# A minibinder at the surface of acyl carrier protein

The binder covers a patch of bacterial acyl carrier protein where valine, leucine and isoleucine side chains from helices and loops form a nonpolar surface, bordered by polar and charged residues. The binder itself is a helical protein of 90 residues.

Target sequence: MSDQIETMINEVFIESFEIEENELVPEANIFEDLGLDSLDVVDLVVALQKKFKVEIRTDERIKEIRTLKDLSHFIKELQSDGVGGKASESISESAG

Starting binder: PGKRDLERFFRYLEALYEREKGTPEGLRRVIDNFLSFMARYLIEADPGARREVERLARERRELVKRANREELEQYMNGADFALKFAIAAA

Predicted complex (target, then binder):
């Protein structure tokens, strides 16, 4: 079973941003190589939440995400840490 | 455009969200504020991107107009993430 999380992430980029599968290599930088900007990140997060049925909120690890590999690692950790990706301190999403 | 401005806006937007989250219309106002600020921030950082940024912001406003409450909340999660990501990059 090839990495299903990576496959599902690639589907989001193809479906939401019309990026060709051959551009979706692990080392591809989400902004510089795949061409997303900060407004695109909103759409990316919305799509990932729907695809994986998780809530992506306040998590210090988002600061380290640059590449598809980083994003895959983040999603895998979200699913390992807890069912549905609930943040450890999600009282009002304002903990910042 | 700077990190301090992003941090100040983030706190403003969080407070606005807490006040307005009770209705879809309130959530739309919060998201509209986010889109306006981020568009201006991105254009100030790269004036050559103005046309593309304005196009993206318009498209997002149209999507938000049709979104139900659940979709608006999902969008708010994305906006929160994007602001924190921008602050980290600033």
């Amino acid at each position: 079973m090839s990495d299903q999380i990576e496959t599902m992430i690639n589907e989001v980029f193809i479906e939401s941003f019309e990026i060709e599968e051959n551009e979706l290599v692990p080392e591809a930088n989400i902004f510089e190589d795949l061409g997303l900007d900060s407004l695109d990140v909103v759409d990316l997060v919305v799509a990932l939440q729907k695809k994986f049925k998780v809530e992506i909120r306040t998590d210090e690890r988002i600061k380290e995400i640059r590449t598809l590999k980083d994003l895959s690692h983040f999603i895998k950790e979200l699913q390992s840490d807890g069912v549905g990706g609930k943040a450890s301190e999600s009282i009002s999403e304002s903990a910042g | 455009p700077g990190k301090r401005d992003l941090e100040r806006f983030f706190r403003y937007l969080e407070a606005l969200y807490e006040r307005e989250k009770g209705t879809p219309e309130g959530l739309r106002r919060v998201i509209d504020n986010f889109l306006s600020f981020m568009a201006r921030y991105l254009i100030e950082a790269d004036p050559g991107a103005r046309r593309e940024v304005e196009r993206l912001a318009r498209e997002r406003r149209e999507l938000v107009k049709r979104a139900n409450r659940e979709e608006l909340e999902q969008y708010m999660n994305g906006a929160d993430f994007a602001l924190k990501f921008a602050i980290a990059a600033a």

Every complex described here is a computed model, and every binding outcome is a prediction drawn from such models rather than a measurement.

At the start, binder helix 4 supplies most of the interface. Its Phe81 lies against target Val41, Val45, Ile56, Ile62 and Ile65, and its Asn77 hydrogen-bonds to target Gln49. From helix 2, binder Phe34 and Leu42 meet target Leu39, while Arg60 in binder helix 3 forms a salt bridge with target Asp43. All mutations are in the binder, and each mutant is compared with the baseline, the best design up to that point.

## The face of helix 4 and its surroundings

Phe81Asn is predicted to diminish binding. The original ring contacts a cluster of target valines and isoleucines, whereas the mutant cannot be placed on the target with confidence. A small polar amide is probably a poor substitute for a ring that covers so much hydrocarbon. The baseline keeps Phe81.

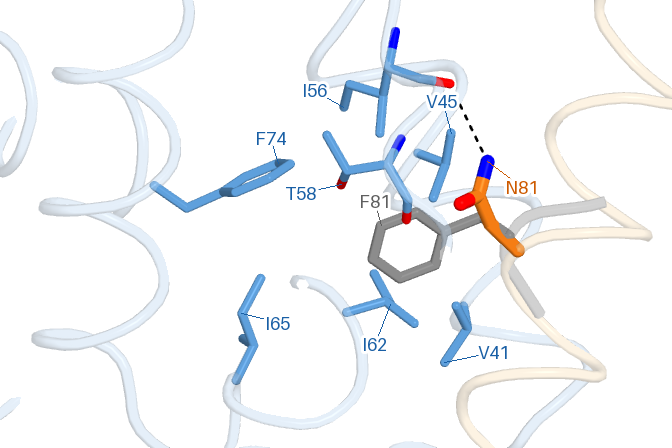
Phe81Asn is shown with the old side chain in gray, the new one in orange, and target residues including Val41, Val45, Ile56, Ile62 and Ile65 in blue. In every panel, a dashed line is a polar contact in that particular model; the discussion ignores those that don't recur across predictions.

Glu18Asp + Glu71Ile is predicted to be harmless, scoring about level with the baseline. Neither binder position, 18 in helix 1 or 71 in helix 4, has a persistent contact with the target before or after mutation, which plausibly explains the indifference. The pair is not carried forward.

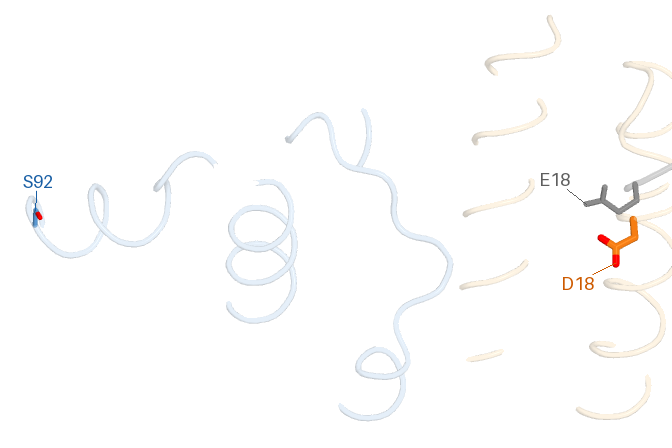
Glu18Asp is shown with target Ser92.

Arg60Val + Asn77His scores far below the baseline. The pair replaces both the arginine that bridges to target Asp43 and the asparagine that bonds to target Gln49, and no reliable complex emerges. Valine cannot form a salt bridge, and histidine presents its hydrogen-bonding atoms differently from asparagine. Either change could be responsible, and neither is kept.

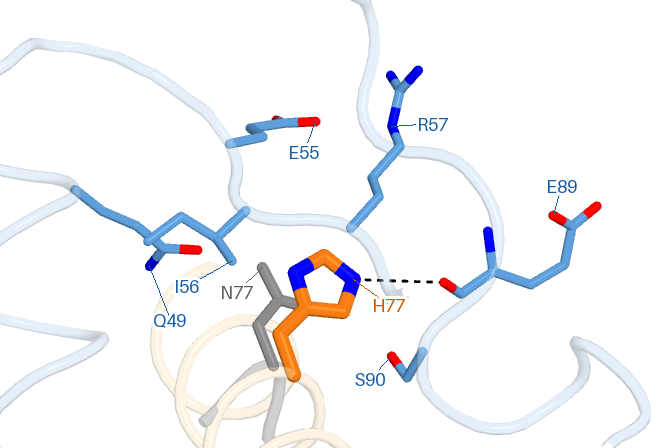
Asn77His is shown with target Gln49, Glu55, Ile56 and Arg57.

Phe85Leu is predicted to boost binding. Near the end of binder helix 4, the phenylalanine touches target Phe31, Val41, Ile65 and Arg66; the leucine retains Phe31 and Ile65. Losing contacts does not itself explain a gain, but a smaller, flexible side chain may let the helix settle more comfortably. Leu85 enters the baseline.

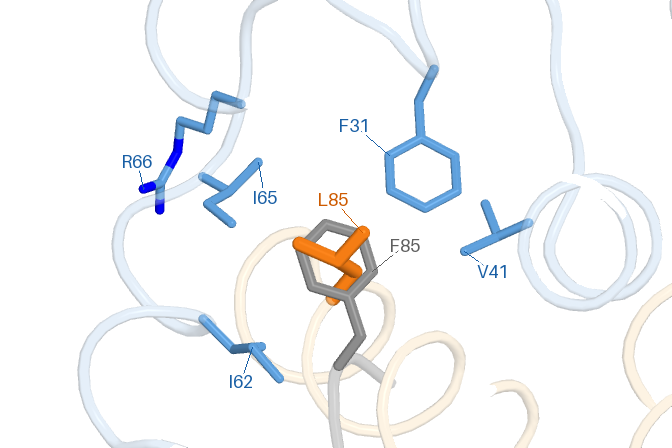
Phe85Leu is shown among target Phe31, Val41, Ile62, Ile65 and Arg66.

Leu85Tyr scores below this new baseline. Tyrosine preserves the contacts with target Phe31 and Ile65 and adds a hydrogen bond to the Ile65 backbone. That bond apparently fails to repay the cost of returning an aromatic ring to the site, so leucine stays.

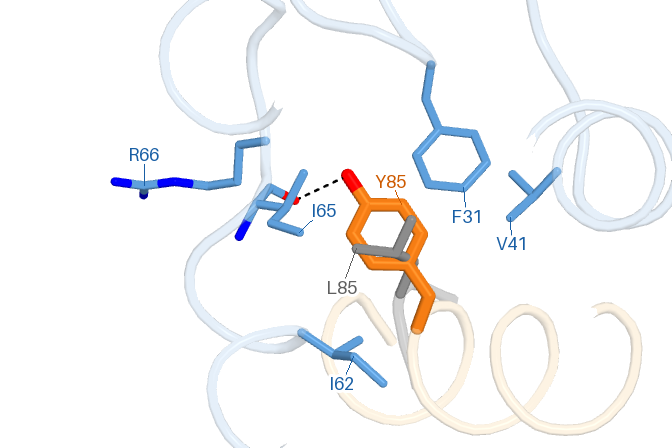
Leu85Tyr is shown among target Phe31, Val41, Ile62, Ile65 and Arg66.

## Along the target helix from Ser38 to Gln49

Ala79Lys is predicted to be severely damaging. The alanine, in binder helix 4, only grazes target Val42, and the lysine mutant has no dependable bound arrangement. A long, charged side chain may find neither room nor enough water beside this valine. A position with little contact can thus still be restrictive, and the mutation is dropped.

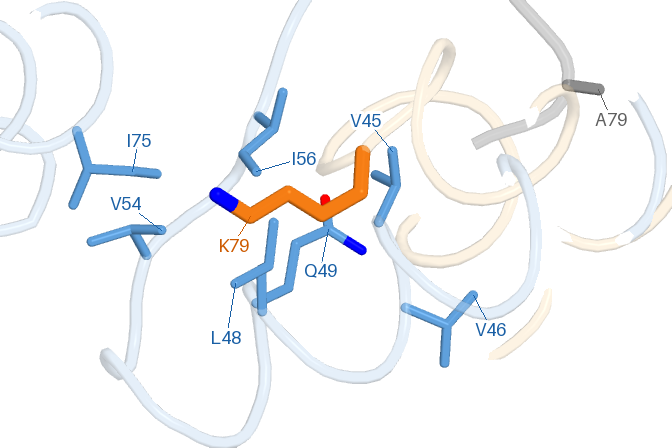
Ala79Lys is overlaid on the earlier design's pose, with target residues including Val45, Val46, Gln49 and Ile56.

Asn77Asp is predicted to diminish binding sharply. The aspartate still touches target Gln49 and gains a salt bridge to target Arg57, while binder Arg60 gains one to target Asp40. However, Gln49 loses its hydrogen bonds to both binder residue 77 and the backbone of binder Gln74. Asparagine can donate a hydrogen bond and a charged aspartate cannot, so this neutral network may be worth more than the new charge pairs. Asn77 is retained.

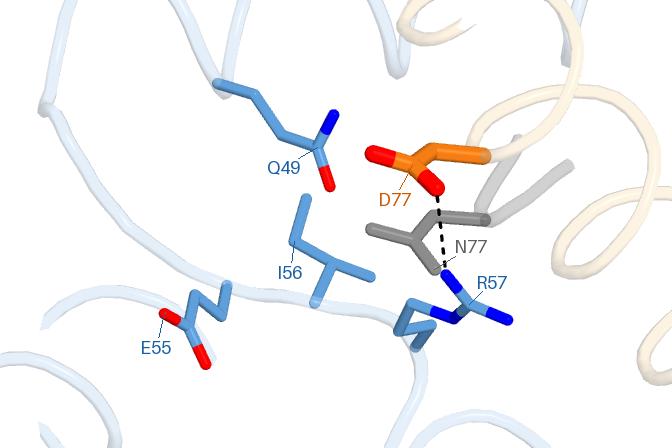
Asn77Asp is shown beside target Gln49, Glu55, Ile56 and Arg57.

With Ala82Ile, the binder scores far below the baseline. The alanine methyl group rests directly against target Val41, and with isoleucine the binder's placement becomes uncertain. The likely reason is that helix 4 approaches the target too closely here to admit a larger side chain. Ala82 stays.

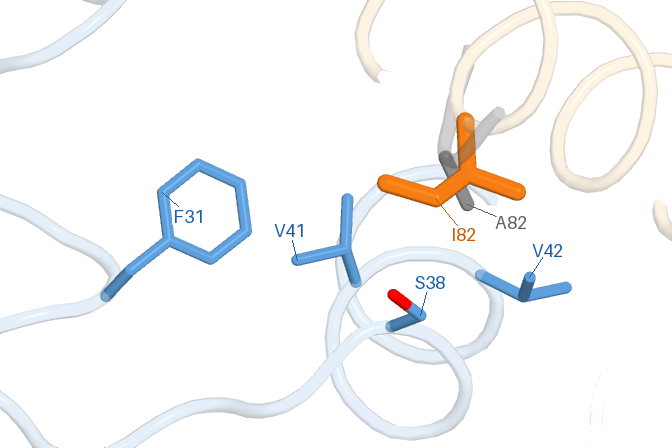
Ala82Ile is shown with target Phe31, Ser38, Val41 and Val42.

Arg60Tyr + Gly78Ser is predicted to be very harmful. Tyrosine removes the charge that pairs with target Asp43, and serine adds a side chain where binder helix 4 skims target Val42 and Val45. The resulting model is too uncertain to show new contacts. Lost charge pairing and crowding are both plausible causes, but this mutant cannot separate them, and both mutations are set aside.

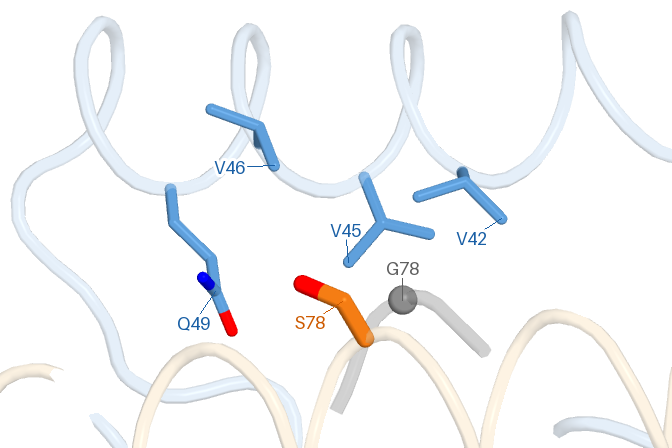
Gly78Ser is shown with target Val42, Val45, Val46 and Gln49.

## Between target Thr58 and Val42

Asp80Phe is predicted to boost binding greatly. The aspartate in binder helix 4 hydrogen-bonds to Thr58 in a target loop, whereas the phenylalanine merely brushes that residue. Farther along the helix, binder Lys84 gains a salt bridge to target Glu60, and binder Ala88 gains contact with target Lys63.

Because the ring touches so little, the benefit may come mainly from removing the aspartate. A carboxylate is costly to shield from water, and this one lies near a target segment carrying the acidic Asp59 and Glu60. Phe80 joins Leu85 in the baseline.

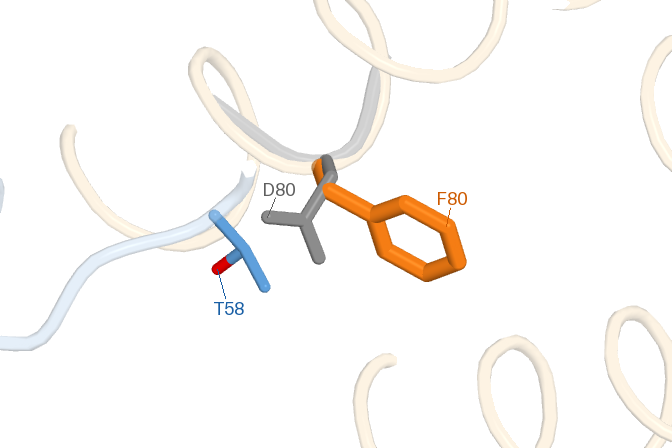
Asp80Phe is shown beside target Thr58.

Gly78Phe scores far below the updated baseline. Glycine makes only glancing contact with target Val42 and Val45, and the phenylalanine mutant yields no trustworthy complex. Light contact need not mean empty space: the absence of a side chain may be what allows the two helices to approach. This reading also fits the earlier mutant containing Ser78, and glycine remains.

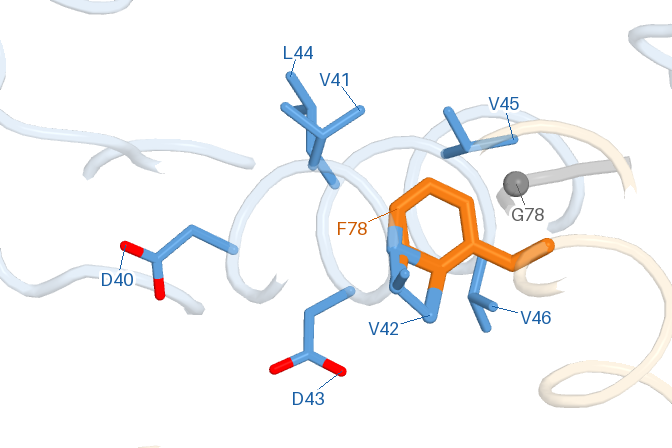
Gly78Phe is shown with the target stretch from Asp40 to Val46.

Ala79Val + Lys84Met is predicted to be helpful. Binder Val79 makes fuller contact with target Val42 than alanine does. Binder Met84 gives up the lysine's salt bridge to target Glu60, keeps its contact with Ile62, and also reaches Thr58 and Lys63. Elsewhere, binder Phe34 gains contact with target Leu39, and binder Arg60 pairs with target Asp40.

Both mutations offer nonpolar surface, and a compact, uncharged valine plausibly suits position 79 in a way that lysine does not. Neither is tested alone, so the credit belongs to the pair, and both enter the baseline.

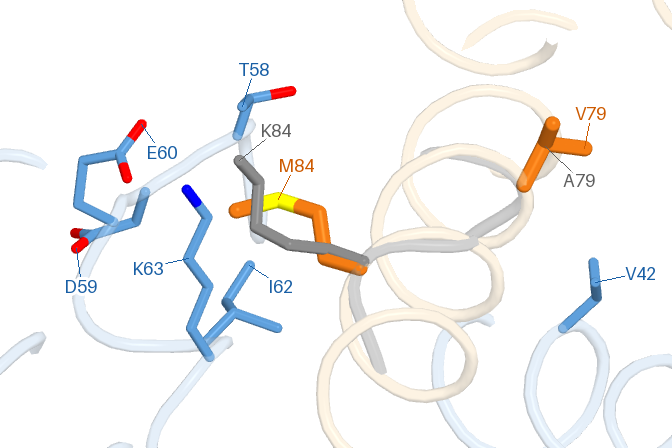
Ala79Val + Lys84Met is shown with target Val42, Thr58, Asp59, Glu60, Ile62 and Lys63.

## The nonpolar patch and its rim

Leu85Trp is predicted to be harmful. In the current baseline, the leucine touches target Phe31, Val41, Ile62 and Ile65. Tryptophan exchanges Ile62 for target Ile30 and hydrogen-bonds to the Ile65 backbone. Phenylalanine, tyrosine and tryptophan have each scored below leucine, suggesting that this site prefers a moderate aliphatic shape to a rigid ring. Leu85 is kept.

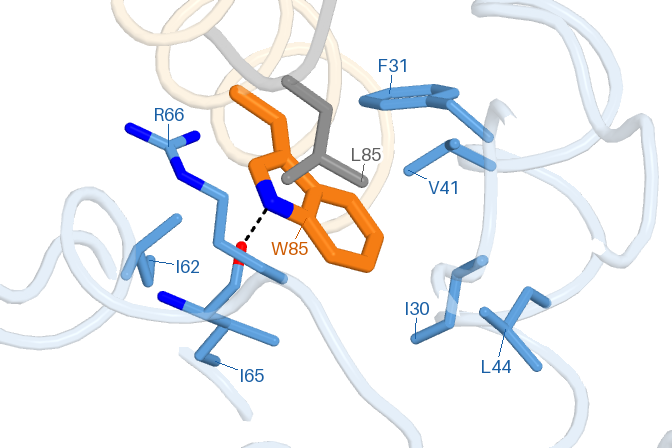
Leu85Trp is shown among target residues including Ile30, Phe31, Val41, Ile62 and Ile65.

For Ala82Lys, the prediction is a large loss of binding. The lysine still meets target Val41 and adds a hydrogen bond to target Ser38, but the contacts around it change. Binder Met38 loses target Ser38, binder Leu42 shifts from target Asp37 to Ser38, and binder Leu85 loses target Val41. As with isoleucine, extra bulk at position 82 seems to disturb a close fit, and the baseline keeps alanine.

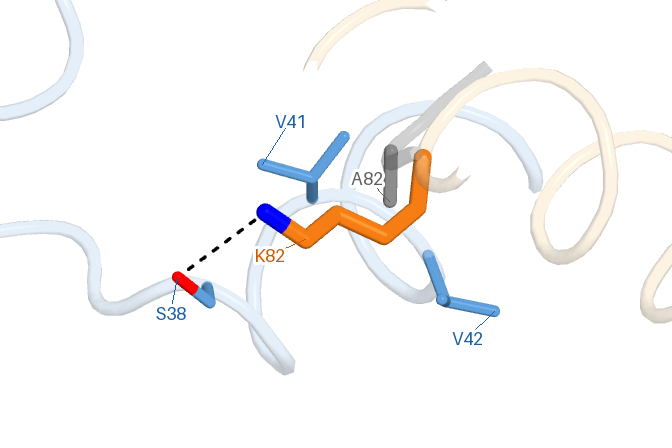
Ala82Lys is shown with target Ser38, Val41 and Val42.

Phe80Ile is predicted to be tolerated, with about the same standing as the baseline. Isoleucine sits more firmly against target Thr58, while binder Met84 loses that residue, binder Leu85 loses target Ile62, and binder Arg60 loses its bridge to target Asp40. The similar outcome for two differently shaped nonpolar residues supports the idea that removing aspartate is what matters here. With no clear gain, Phe80 stays.

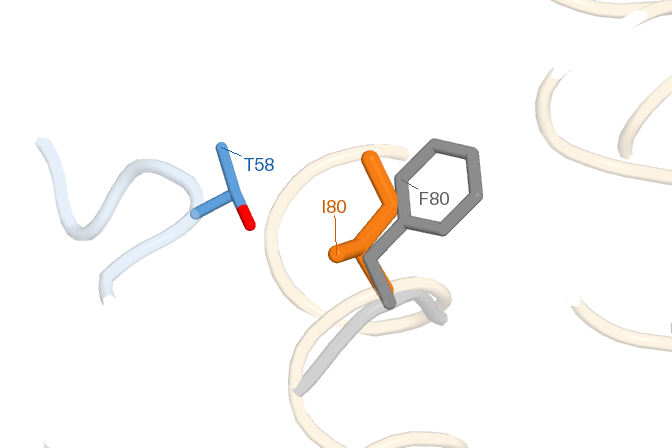
Phe80Ile is shown beside target Thr58.

Phe81Tyr is predicted to be highly damaging. The ring still contacts target Val41, Val45, Ile56 and Ile62, but no longer Ile65. Binder Met84, Leu85 and Ala88 also lose target Ile62, Ile65 and Lys63, respectively. The added hydroxyl probably lacks a partner in this nonpolar hollow and displaces the end of the helix. Together with the asparagine mutant, this argues against polar groups at position 81, and phenylalanine is retained.

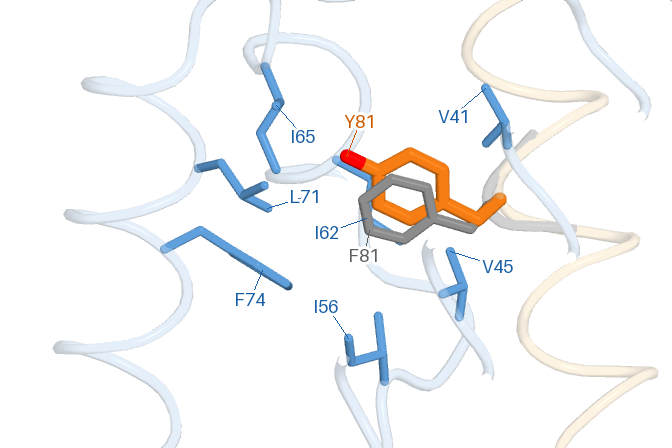
Phe81Tyr is shown among target Val41, Val45, Ile56, Ile62, Ile65, Leu71 and Phe74.

Phe34Glu + Ala88Ile scores far below the baseline. In binder helix 2, Phe34 covers target Leu39 and Val42, whereas glutamate hardly reaches Leu39. Binder Ile88 still meets target Lys63 but lacks the alanine's backbone hydrogen bond to target Arg66. Binder Arg60 trades its bridge to target Asp40 for a hydrogen bond to the Leu39 backbone, binder Asn77 gains one to target Glu55, and binder Leu85 loses target Val41. Placing a charge by nonpolar residues and crowding the helix end could each contribute. Neither mutation is kept.

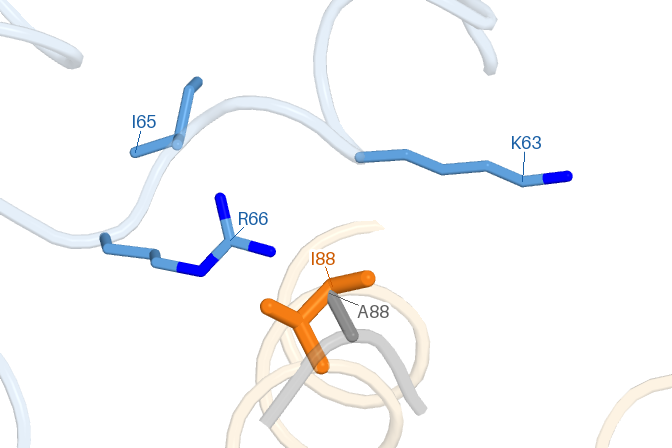
Ala88Ile is shown with target Lys63, Ile65 and Arg66.

## The interface as a whole

The best design in the series carries Ala79Val + Asp80Phe + Lys84Met + Phe85Leu. It scores far above the starting binder, and its interface is modelled with confidence.

Final binder: PGKRDLERFFRYLEALYEREKGTPEGLRRVIDNFLSFMARYLIEADPGARREVERLARERRELVKRANREELEQYMNGVFFALMLAIAAA

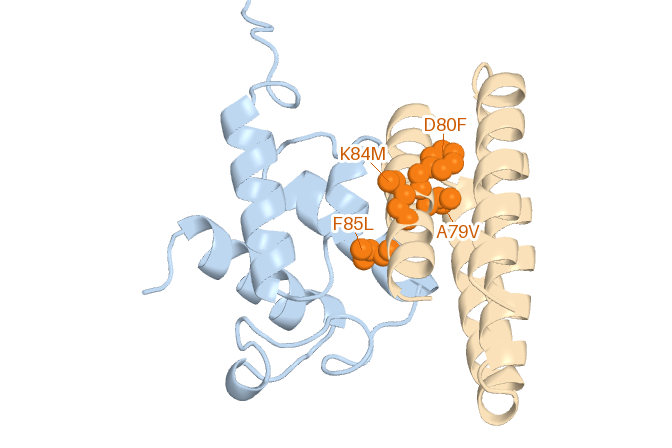
The final complex is shown with the target in pale blue, the binder in pale orange, and side chains that differ from the start as orange spheres.

The predictions favor a closely fitted nonpolar face on binder helix 4. At its center, position 81 suits phenylalanine, without polar additions, against the target's valines and isoleucines. Position 85 suits leucine better than an aromatic ring, even one that adds a hydrogen bond. Gly78 and Ala82 are best left small where they face the target helix. Val79 and Met84 are favored as a pair, lysine is disfavored at 79 and 82, and position 80 does better with phenylalanine or isoleucine than with aspartate.

Around this face, the predictions favor the neutral amide of binder Asn77 beside target Gln49. They also support keeping binder Arg60 opposite target Asp40 and Asp43, binder Phe34 over target Leu39 and Val42, and binder Ala88 by target Lys63 and Arg66, although that evidence comes only from paired mutations. The main changes to avoid are added bulk at the closest approaches, polar groups within the nonpolar patch, and new polar contacts that come at the expense of the surrounding fit.